Biochemist: The target is a phage-associated protein of the BcepMu gp16 family: MNKRQIHARLIERGSNFRQFALSHGYEPRTVTQAVERWAESESLPRGRLTFRILRELSLEIGGEVIPGILGEAEDDRRPAPSTTPQR

The starting nanobody, numbered sequentially along its chain, is: EVQVVESGGGLVQPGGSLRLSCAASGFSSGDIVTEMAWYRQAPGNQHERVAIILNLGGTIYRDSVKGRFTISRDNAKNTGYLQMNSLKSEDTAVYYCATNAPLSRGSYELKDYWGQGTQVTVSS

Predicted structure:
């Protein structure tokens, strides 16, 4: 997606880049810089902050800003607590 | 302290329904819960993501549950829900709620909070 397409989808949901940033705990400039740099990219960002911003943005608008960013393998959350051992 | 507590699990027949709840509490006013998610793990299987919902209502579902499961949240209560319809034996697992929040404004580091899990069993 390009920045204009991403912005339009935010507007459809009653939001914008500033409101997205504030609702997710980011500085607005950090979000717009990530979008400017990585919109239309075919490769995933290596930086964790940029990756999380673009992943969360993709989730909110219902579309991948970068191909593959919503894949399960790209989820960096740790697995849940240990299972009870079988006796 | 922050607590995440799941509820609503149980035994149900194939084709049945359950509604899971995830109550998240103990967050300070400076903490933003940006993501609430459901994961599941069956014995002998890998942990898998079921659904995610974000602050502005964006969602993603595992392909095998699309059309059958619906995630929602009440931001005022910091509570998430997973409505599970048309349940199949393959859905049998311990279901975990997960939440996250940034450590501080502008930080890429998140605090992840997990519940203890709730058992869902789909059996005749």
């Amino acid at each position: 997606m390009n920045k204009r397409q991403i912005h339009a989808r935010l507007i459809e949901r009653g939001s914008n880049f500033r409101q997205f940033a504030l609702s997710h705990g980011y500085e607005p400039r950090t979000v717009t810089q990530a979008v400017e740099r990585w919109a239309e990219s075919e490769s995933l960002p290596r930086g964790r902050l940029t990756f999380r911003i673009l992943r969360e943005l993709s989730l909110e608008i219902g579309g991948e800003v970068i191909p593959g960013i919503l894949g399960e393998a790209e989820d960096d959350r740790r697995p849940a607590p240990s299972t009870t051992p079988q006796r | 302290e922050v607590q995440v507590v799941e509820s609503g699990g149980g035994l149900v027949q194939p084709g049945g329904s359950l509604r899971l709840s995830c109550a998240a509490s103990g967050f300070s006013s400076g903490d933003i819960v940006t993501e609430m998610a459901w994961y599941r793990q069956a014995p002998g299987n890998q942990h898998e993501r079921v659904a995610i919902i974000l602050n502005l209502g964006g969602t993603i579902y595992r392909d095998s549950v699309k059309g059958r499961f619906t995630i929602s949240r009440d931001n005022a209560k910091n509570t998430g829900y997973l409505q599970m319809n048309s349940l199949k034996s393959e859905d049998t697992a311990v279901y975990y709620c997960a939440t996250n929040a940034p450590l501080s404004r502008g930080s890429y580091e998140l605090k992840d909070y997990w519940g203890q899990g709730t058992q869902v069993t789909v059996s005749s």

Structural biologist: Every structure and outcome here is predicted, and none is measured.

Biochemist: Does N55->L in the binder loosen its hold on the target?

Structural biologist: Yes, the predicted hold is reduced. In the binder's CDR2 loop, N55 hydrogen-bonds to the backbone of target S23, while its own backbone bonds to target E60. With leucine, no reliable pose emerges. A leucine side chain cannot form hydrogen bonds, so losing the link to S23 may be the cause. The starting design remains the running best.

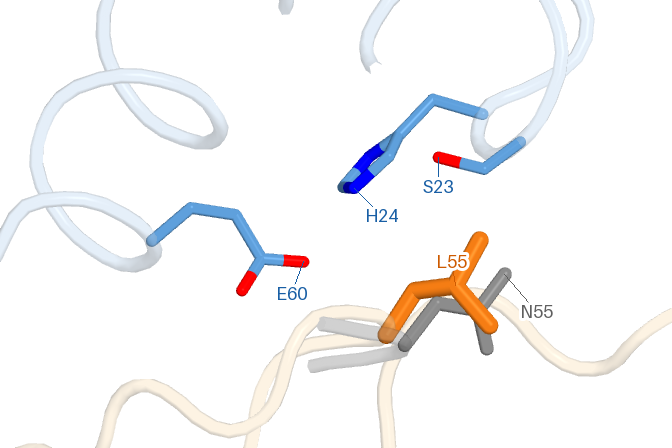
N55->L laid onto the earlier pose, with the old side chain gray, the new one orange, and target S23, H24 and E60 blue. Only one of the repeated predictions is pictured each time, with dashes for its possible hydrogen bonds; only those that persist from model to model count as bonds in the text.

Biochemist: True or false: the I60->Q variant would outperform the running best in binding the target.

Structural biologist: True, it is predicted to do so by a wide margin. Binder I60, in CDR2, rests against target L59 and L70, and glutamine keeps only the L59 contact. A polar tip may suit a partly exposed spot, but the contacts don't explain so large a gain. This variant becomes the running best, and Q60 is carried forward.

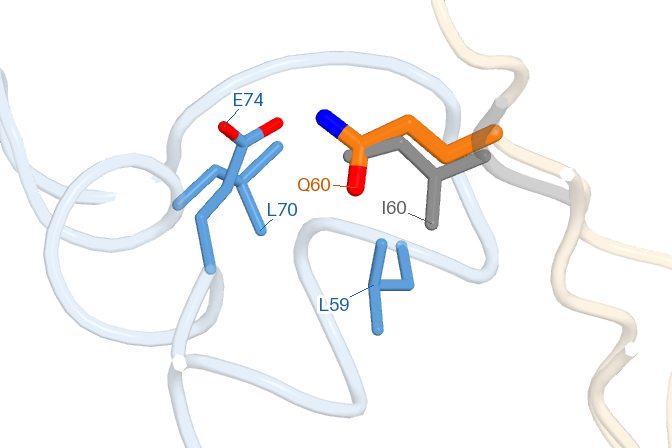
I60->Q with target L59, L70 and E74.

Biochemist: Weaker or stronger: the binder with G58->S?

Structural biologist: Much weaker, in the prediction. Binder G58, in CDR2, bonds to target E60 through its backbone. Serine also bonds to E60 and presses against it and target L59, but the pose shifts. Although contacts appear at target L70 and E72, binder N55 loses its backbone bond to target E60, binder L56 leaves target F20, and binder I32 leaves target H24. Even a small side chain seems to dislodge the loop.

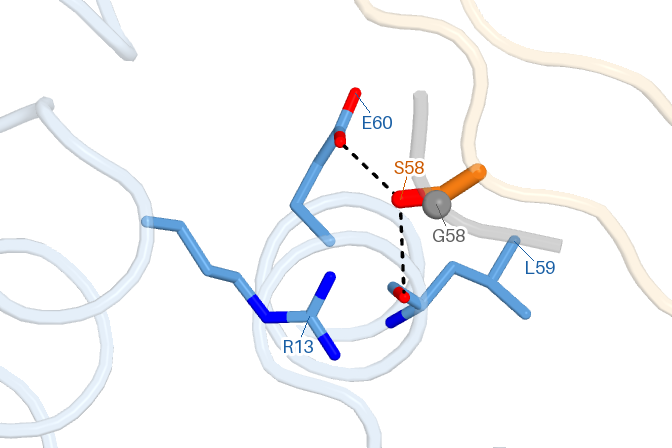
G58->S with target R13, L59 and E60.

Biochemist: With G57->Y, does the binder become less sticky toward the target?

Structural biologist: Yes, it is expected to be far less sticky. Binder G57 is another CDR2 residue whose backbone bonds to target E60, and the tyrosine variant cannot be placed with confidence. Glycine allows tight turns and close approach, so a bulky ring probably disrupts the way the loop wraps around that glutamate.

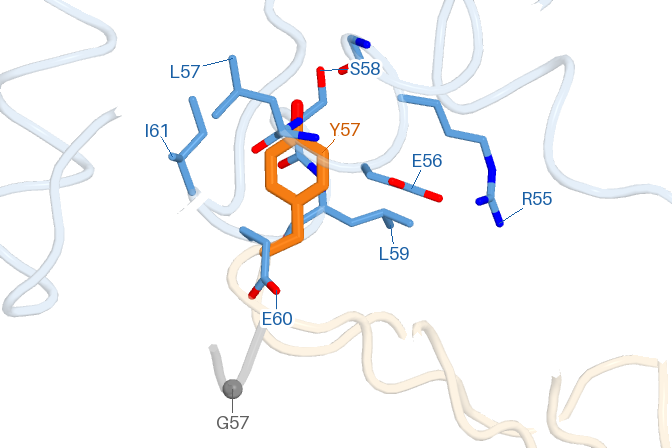
G57->Y laid onto the earlier pose, with target residues L54 through I61.

Biochemist: Does I32->R reduce how well the binder holds on?

Structural biologist: Yes, the modelled hold is weaker. Binder I32, in CDR1, lies against target H24. Arginine touches target S23 instead, and binder E35 ends up near target E56, another negative charge. The likely cost is giving up a nonpolar contact with the histidine ring.

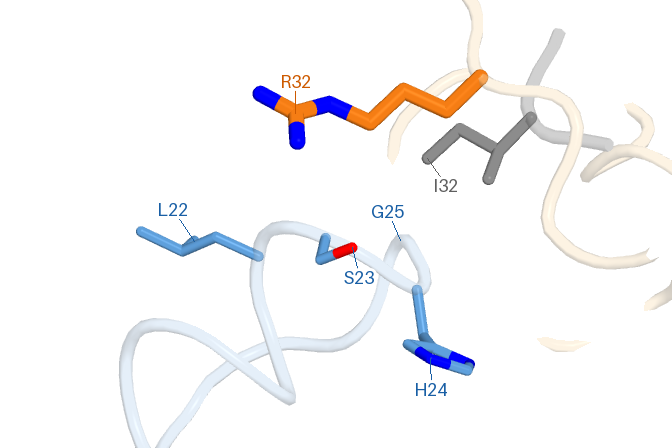
I32->R with target L22, S23, H24 and G25.

Biochemist: True or false: I32->S would bind better than the running best.

Structural biologist: False, it is predicted to underperform. Serine gives up target H24 and finds no lasting partner. Binder N55 gains a contact with target S23, but the salt bridge from binder E35 to target R55 disappears. A long and a short polar replacement both fall behind, which suggests that isoleucine's packing matters.

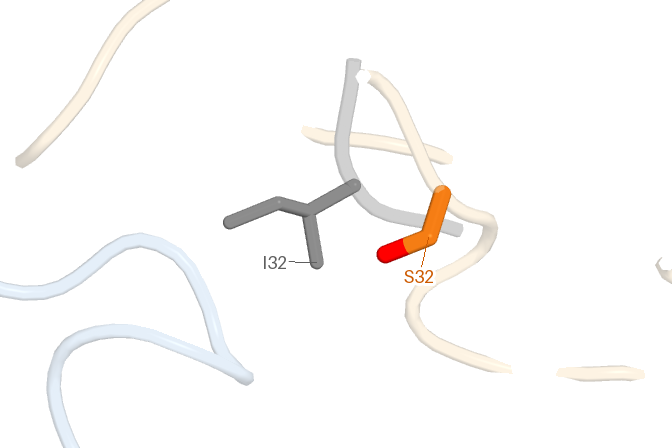
I32->S with the old binder laid onto the new pose and no target residue close enough to draw.

Biochemist: Is the binder weaker or stronger with L56->F?

Structural biologist: Far weaker, as computed. Binder L56, in CDR2, nestles against target F20, S23 and E60, and its backbone bonds to E60. Phenylalanine yields no dependable pose. It is hydrophobic too, so the trouble is probably the size or shape of its rigid ring.

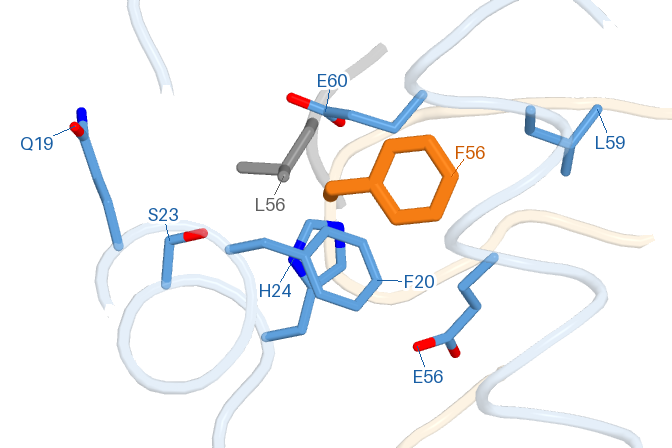
L56->F among target residues including F20, S23, H24 and E60.

Biochemist: Does L54->Y make the binder less sticky?

Structural biologist: Yes, predicted stickiness drops sharply. Binder L54, also in CDR2, is surrounded by target H24, E56, L59 and E60. With tyrosine, the binder's placement becomes uncertain. I infer that there is too little room among those helical residues for a larger side chain.

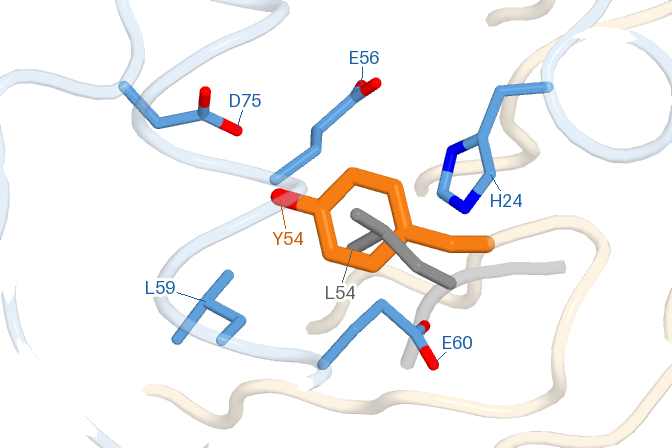
L54->Y with target H24, E56, L59, E60 and D75.

Biochemist: Does T59->Y weaken the binder's hold?

Structural biologist: No, the predicted hold is about the same. Binder T59 only grazes target L59, as does tyrosine, so this CDR2 side chain probably points away from the interface. Binder E35 and D63 come near the like charges of target E56 and E72, respectively, without evident cost. The mutation is not kept.

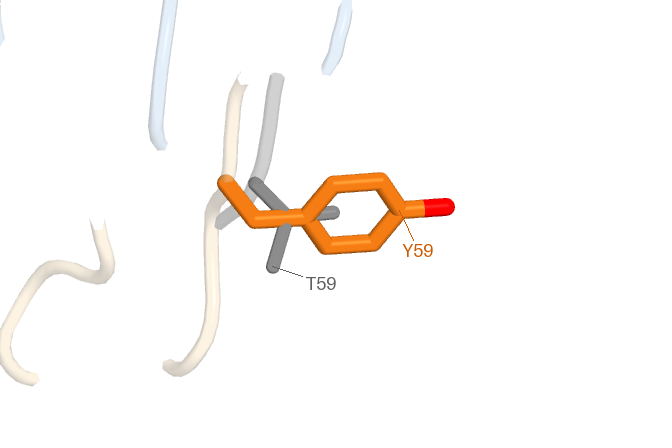
T59->Y, with no target residue close enough to draw.

Biochemist: True or false: E109->Y would beat the running best at binding.

Structural biologist: False, the two roughly tie in the prediction. Binder E109, in CDR3, just brushes target R52, and tyrosine does no more. With so little contact, trading a charge for a ring seems to matter little, and E109 stays.

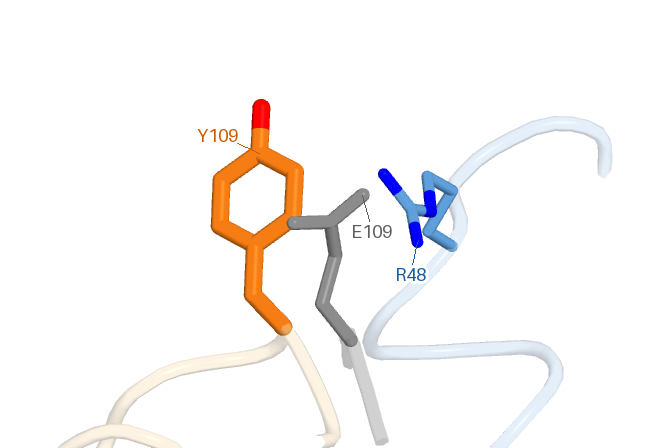
E109->Y with target R48.

Biochemist: Weaker or stronger with L54->F?

Structural biologist: Much weaker, by prediction. Leucine's contacts with target H24, E56, L59 and E60 give way to a complex with no trustworthy arrangement. Phenylalanine lacks tyrosine's hydroxyl and also fares badly, which points to the bulk of the ring as the problem.

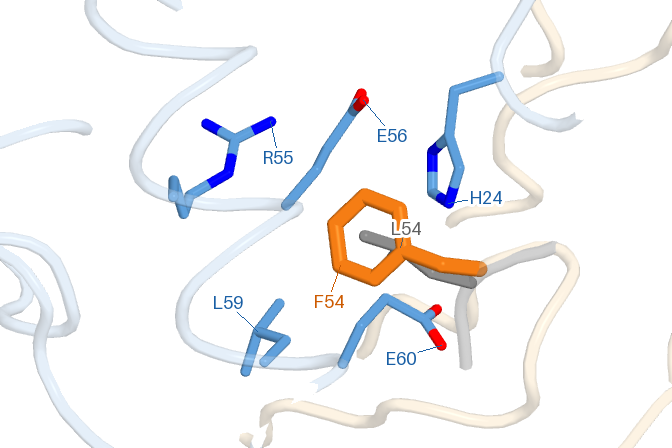
L54->F with target H24, R55, E56, L59 and E60.

Biochemist: Is the L56->Y variant less sticky toward the target?

Structural biologist: Yes, it is modelled as far less sticky. Where binder L56 fits against target F20, S23 and E60, tyrosine gives no convincing pose. Its hydroxyl could in principle bond to the polar residues there, but apparently cannot make up for an ill-fitting ring.

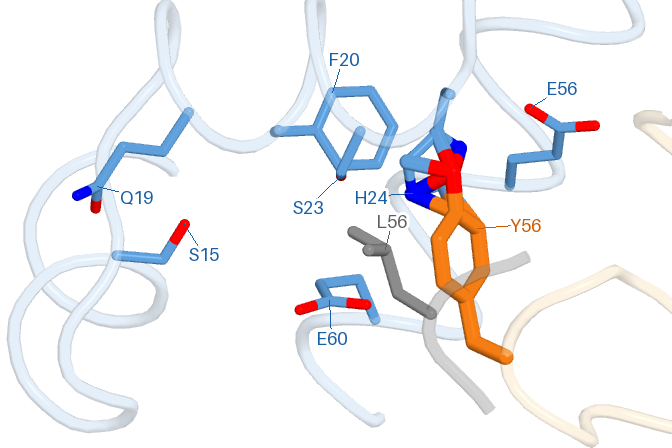
L56->Y among target residues including Q19, F20, S23 and E60.

Biochemist: Does E35->D reduce the binder's grip?

Structural biologist: Yes, the computed grip is reduced. Binder E35, in CDR1, forms a salt bridge with target R55. Aspartate has the same charge but is one carbon shorter, and it loses the bridge while sitting near negative target E56. Reach seems to be what counts. A new hydrogen bond from binder Q60 to the backbone of target L70 and a salt bridge from binder R62 to target E72 don't compensate.

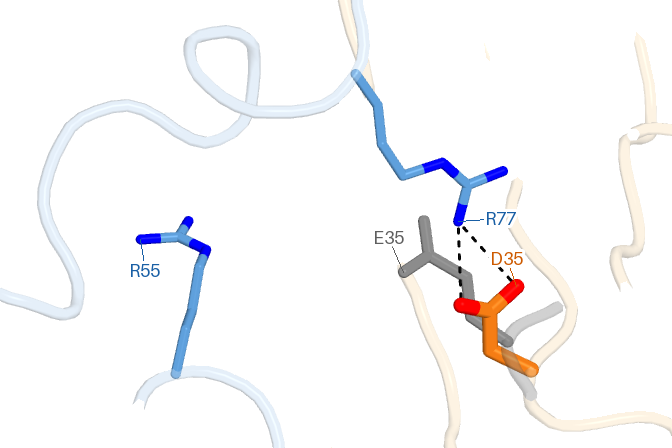
E35->D with target R55 and R77.

Biochemist: True or false: L56->I would bind more tightly than the running best.

Structural biologist: False, it is expected to fall far short. Isoleucine matches leucine in size, yet the fit against target F20, S23 and E60 is replaced by an uncertain pose. Branching next to the backbone may spoil either the packing or the backbone bond to E60. Together with the aromatic mutations, this step suggests that the site selects for leucine's shape.

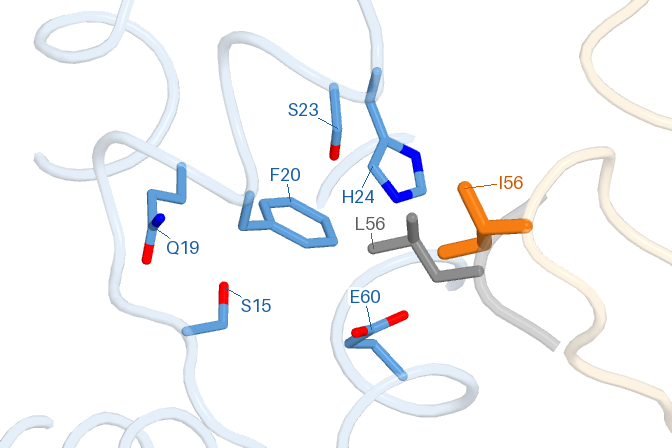
L56->I among target residues including F20, S23, H24 and E60.

Biochemist: Weaker or stronger: the binder carrying Y108->H?

Structural biologist: Neither, as modelled. Binder Y108, in CDR3, leans on target R48 and L49. Histidine keeps L49, loses R48 and adds a backbone hydrogen bond to target R52, while binder E35 comes near target E56. The gains and losses may cancel, and Y108 stays.

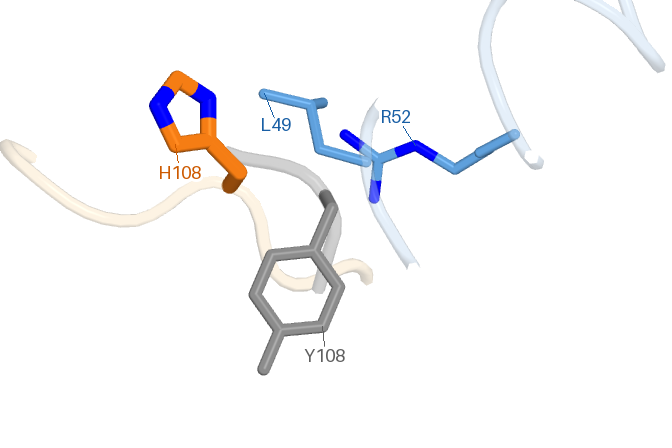
Y108->H with target L49 and R52, the old binder laid onto the new pose.

Biochemist: With L110->D, does the binder lose stickiness?

Structural biologist: No, it is predicted to be about equally sticky. Binder L110, in CDR3, rests on target R52. Aspartate keeps that contact and forms salt bridges with target R48 and R52. Elsewhere, binder R62 pairs with target E72, and binder E35 nears target E56. Exposed salt bridges often barely repay the cost of displacing water, which may explain the tie. The mutation is not carried forward.

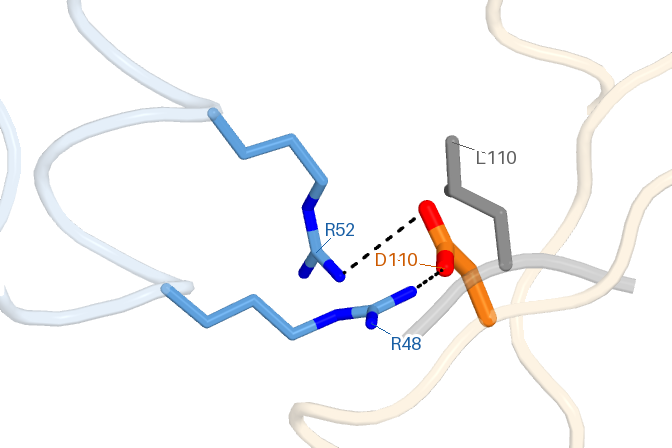
L110->D with target R48 and R52.

Biochemist: Does G58->E loosen the hold on the target?

Structural biologist: Yes, the predicted hold is greatly reduced. Glycine lets the binder's backbone bond to target E60, whereas the glutamate variant has no reliable pose. Repulsion from E60 could contribute, but neutral serine also does badly here, so lack of room is the simpler inference.

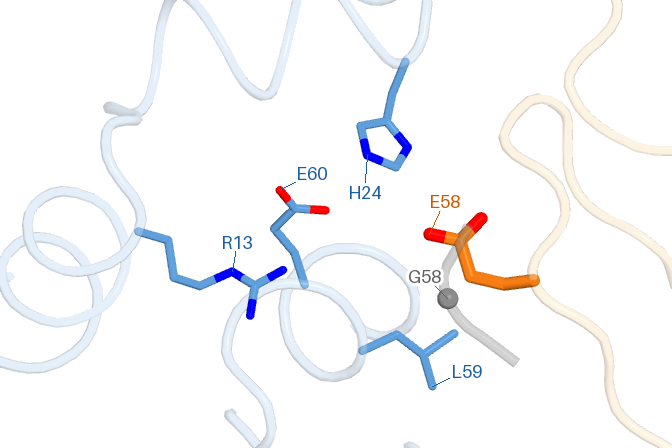
G58->E with target R13, H24, L59 and E60.

Biochemist: True or false: the L54->G variant would outperform the running best in binding.

Structural biologist: True, and the predicted gain is large. Binder L54 contacts target H24, E56, L59 and E60, while glycine only skims L59 and E60. The pose shifts, and binder T34, in CDR1, now packs against target E56 and hydrogen-bonds to both it and target R52. Binder Q60 loses its contact with target L59. Leucine may act as a wedge that keeps CDR1 from settling, which would also fit the poor results with larger rings. This variant becomes the running best.

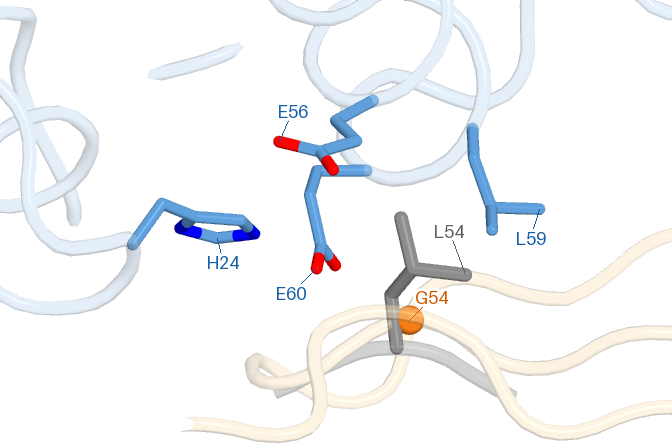
L54->G with target H24, E56, L59 and E60.

Biochemist: Which design is best overall?

Structural biologist: The L54->G/I60->Q variant, which is predicted to bind far better than the starting design and has a confidently modelled interface. Its sequence is: EVQVVESGGGLVQPGGSLRLSCAASGFSSGDIVTEMAWYRQAPGNQHERVAIIGNLGGTQYRDSVKGRFTISRDNAKNTGYLQMNSLKSEDTAVYYCATNAPLSRGSYELKDYWGQGTQVTVSS

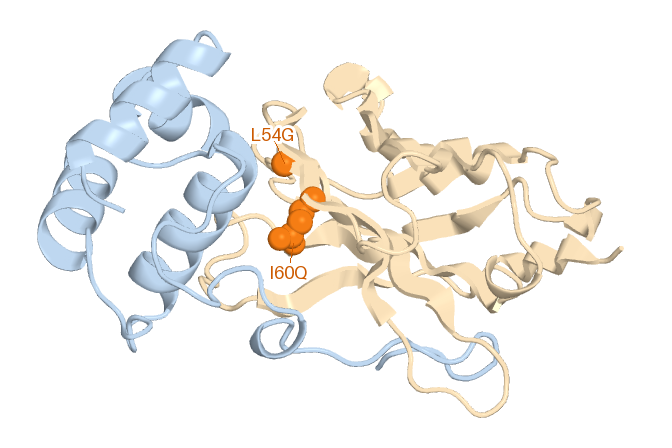
The whole final complex, with the target pale blue, the binder pale orange and the L54->G/I60->Q positions as orange spheres.

Biochemist: What does this target want from a binder?

Structural biologist: The predictions favor a compact CDR2 whose backbone, from binder positions 55 through 58, hydrogen-bonds to target E60. That means asparagine at 55 to reach the backbone of target S23, leucine at 56 against target F20, and glycines at 57 and 58. They also favor glycine at binder position 54, apparently letting binder T34 reach target R52 and E56, and glutamine over isoleucine at 60, where it ends up against target L70. In CDR1, they prefer nonpolar I32 on target H24 and the full length of E35 for the salt bridge to target R55.

Around that core, binder framework residues R49 and R62 pair with target D75 and E72, though no mutation tests them. CDR3 lies against target R48, L49 and R52, and the mutations at binder positions 108 to 110, like the one at 59, make little predicted difference. The predictions argue against aromatic rings at binder positions 54, 56 or 57, isoleucine at 56, a side chain at 58, leucine at 55, polar replacements at 32 and a shorter acid at 35.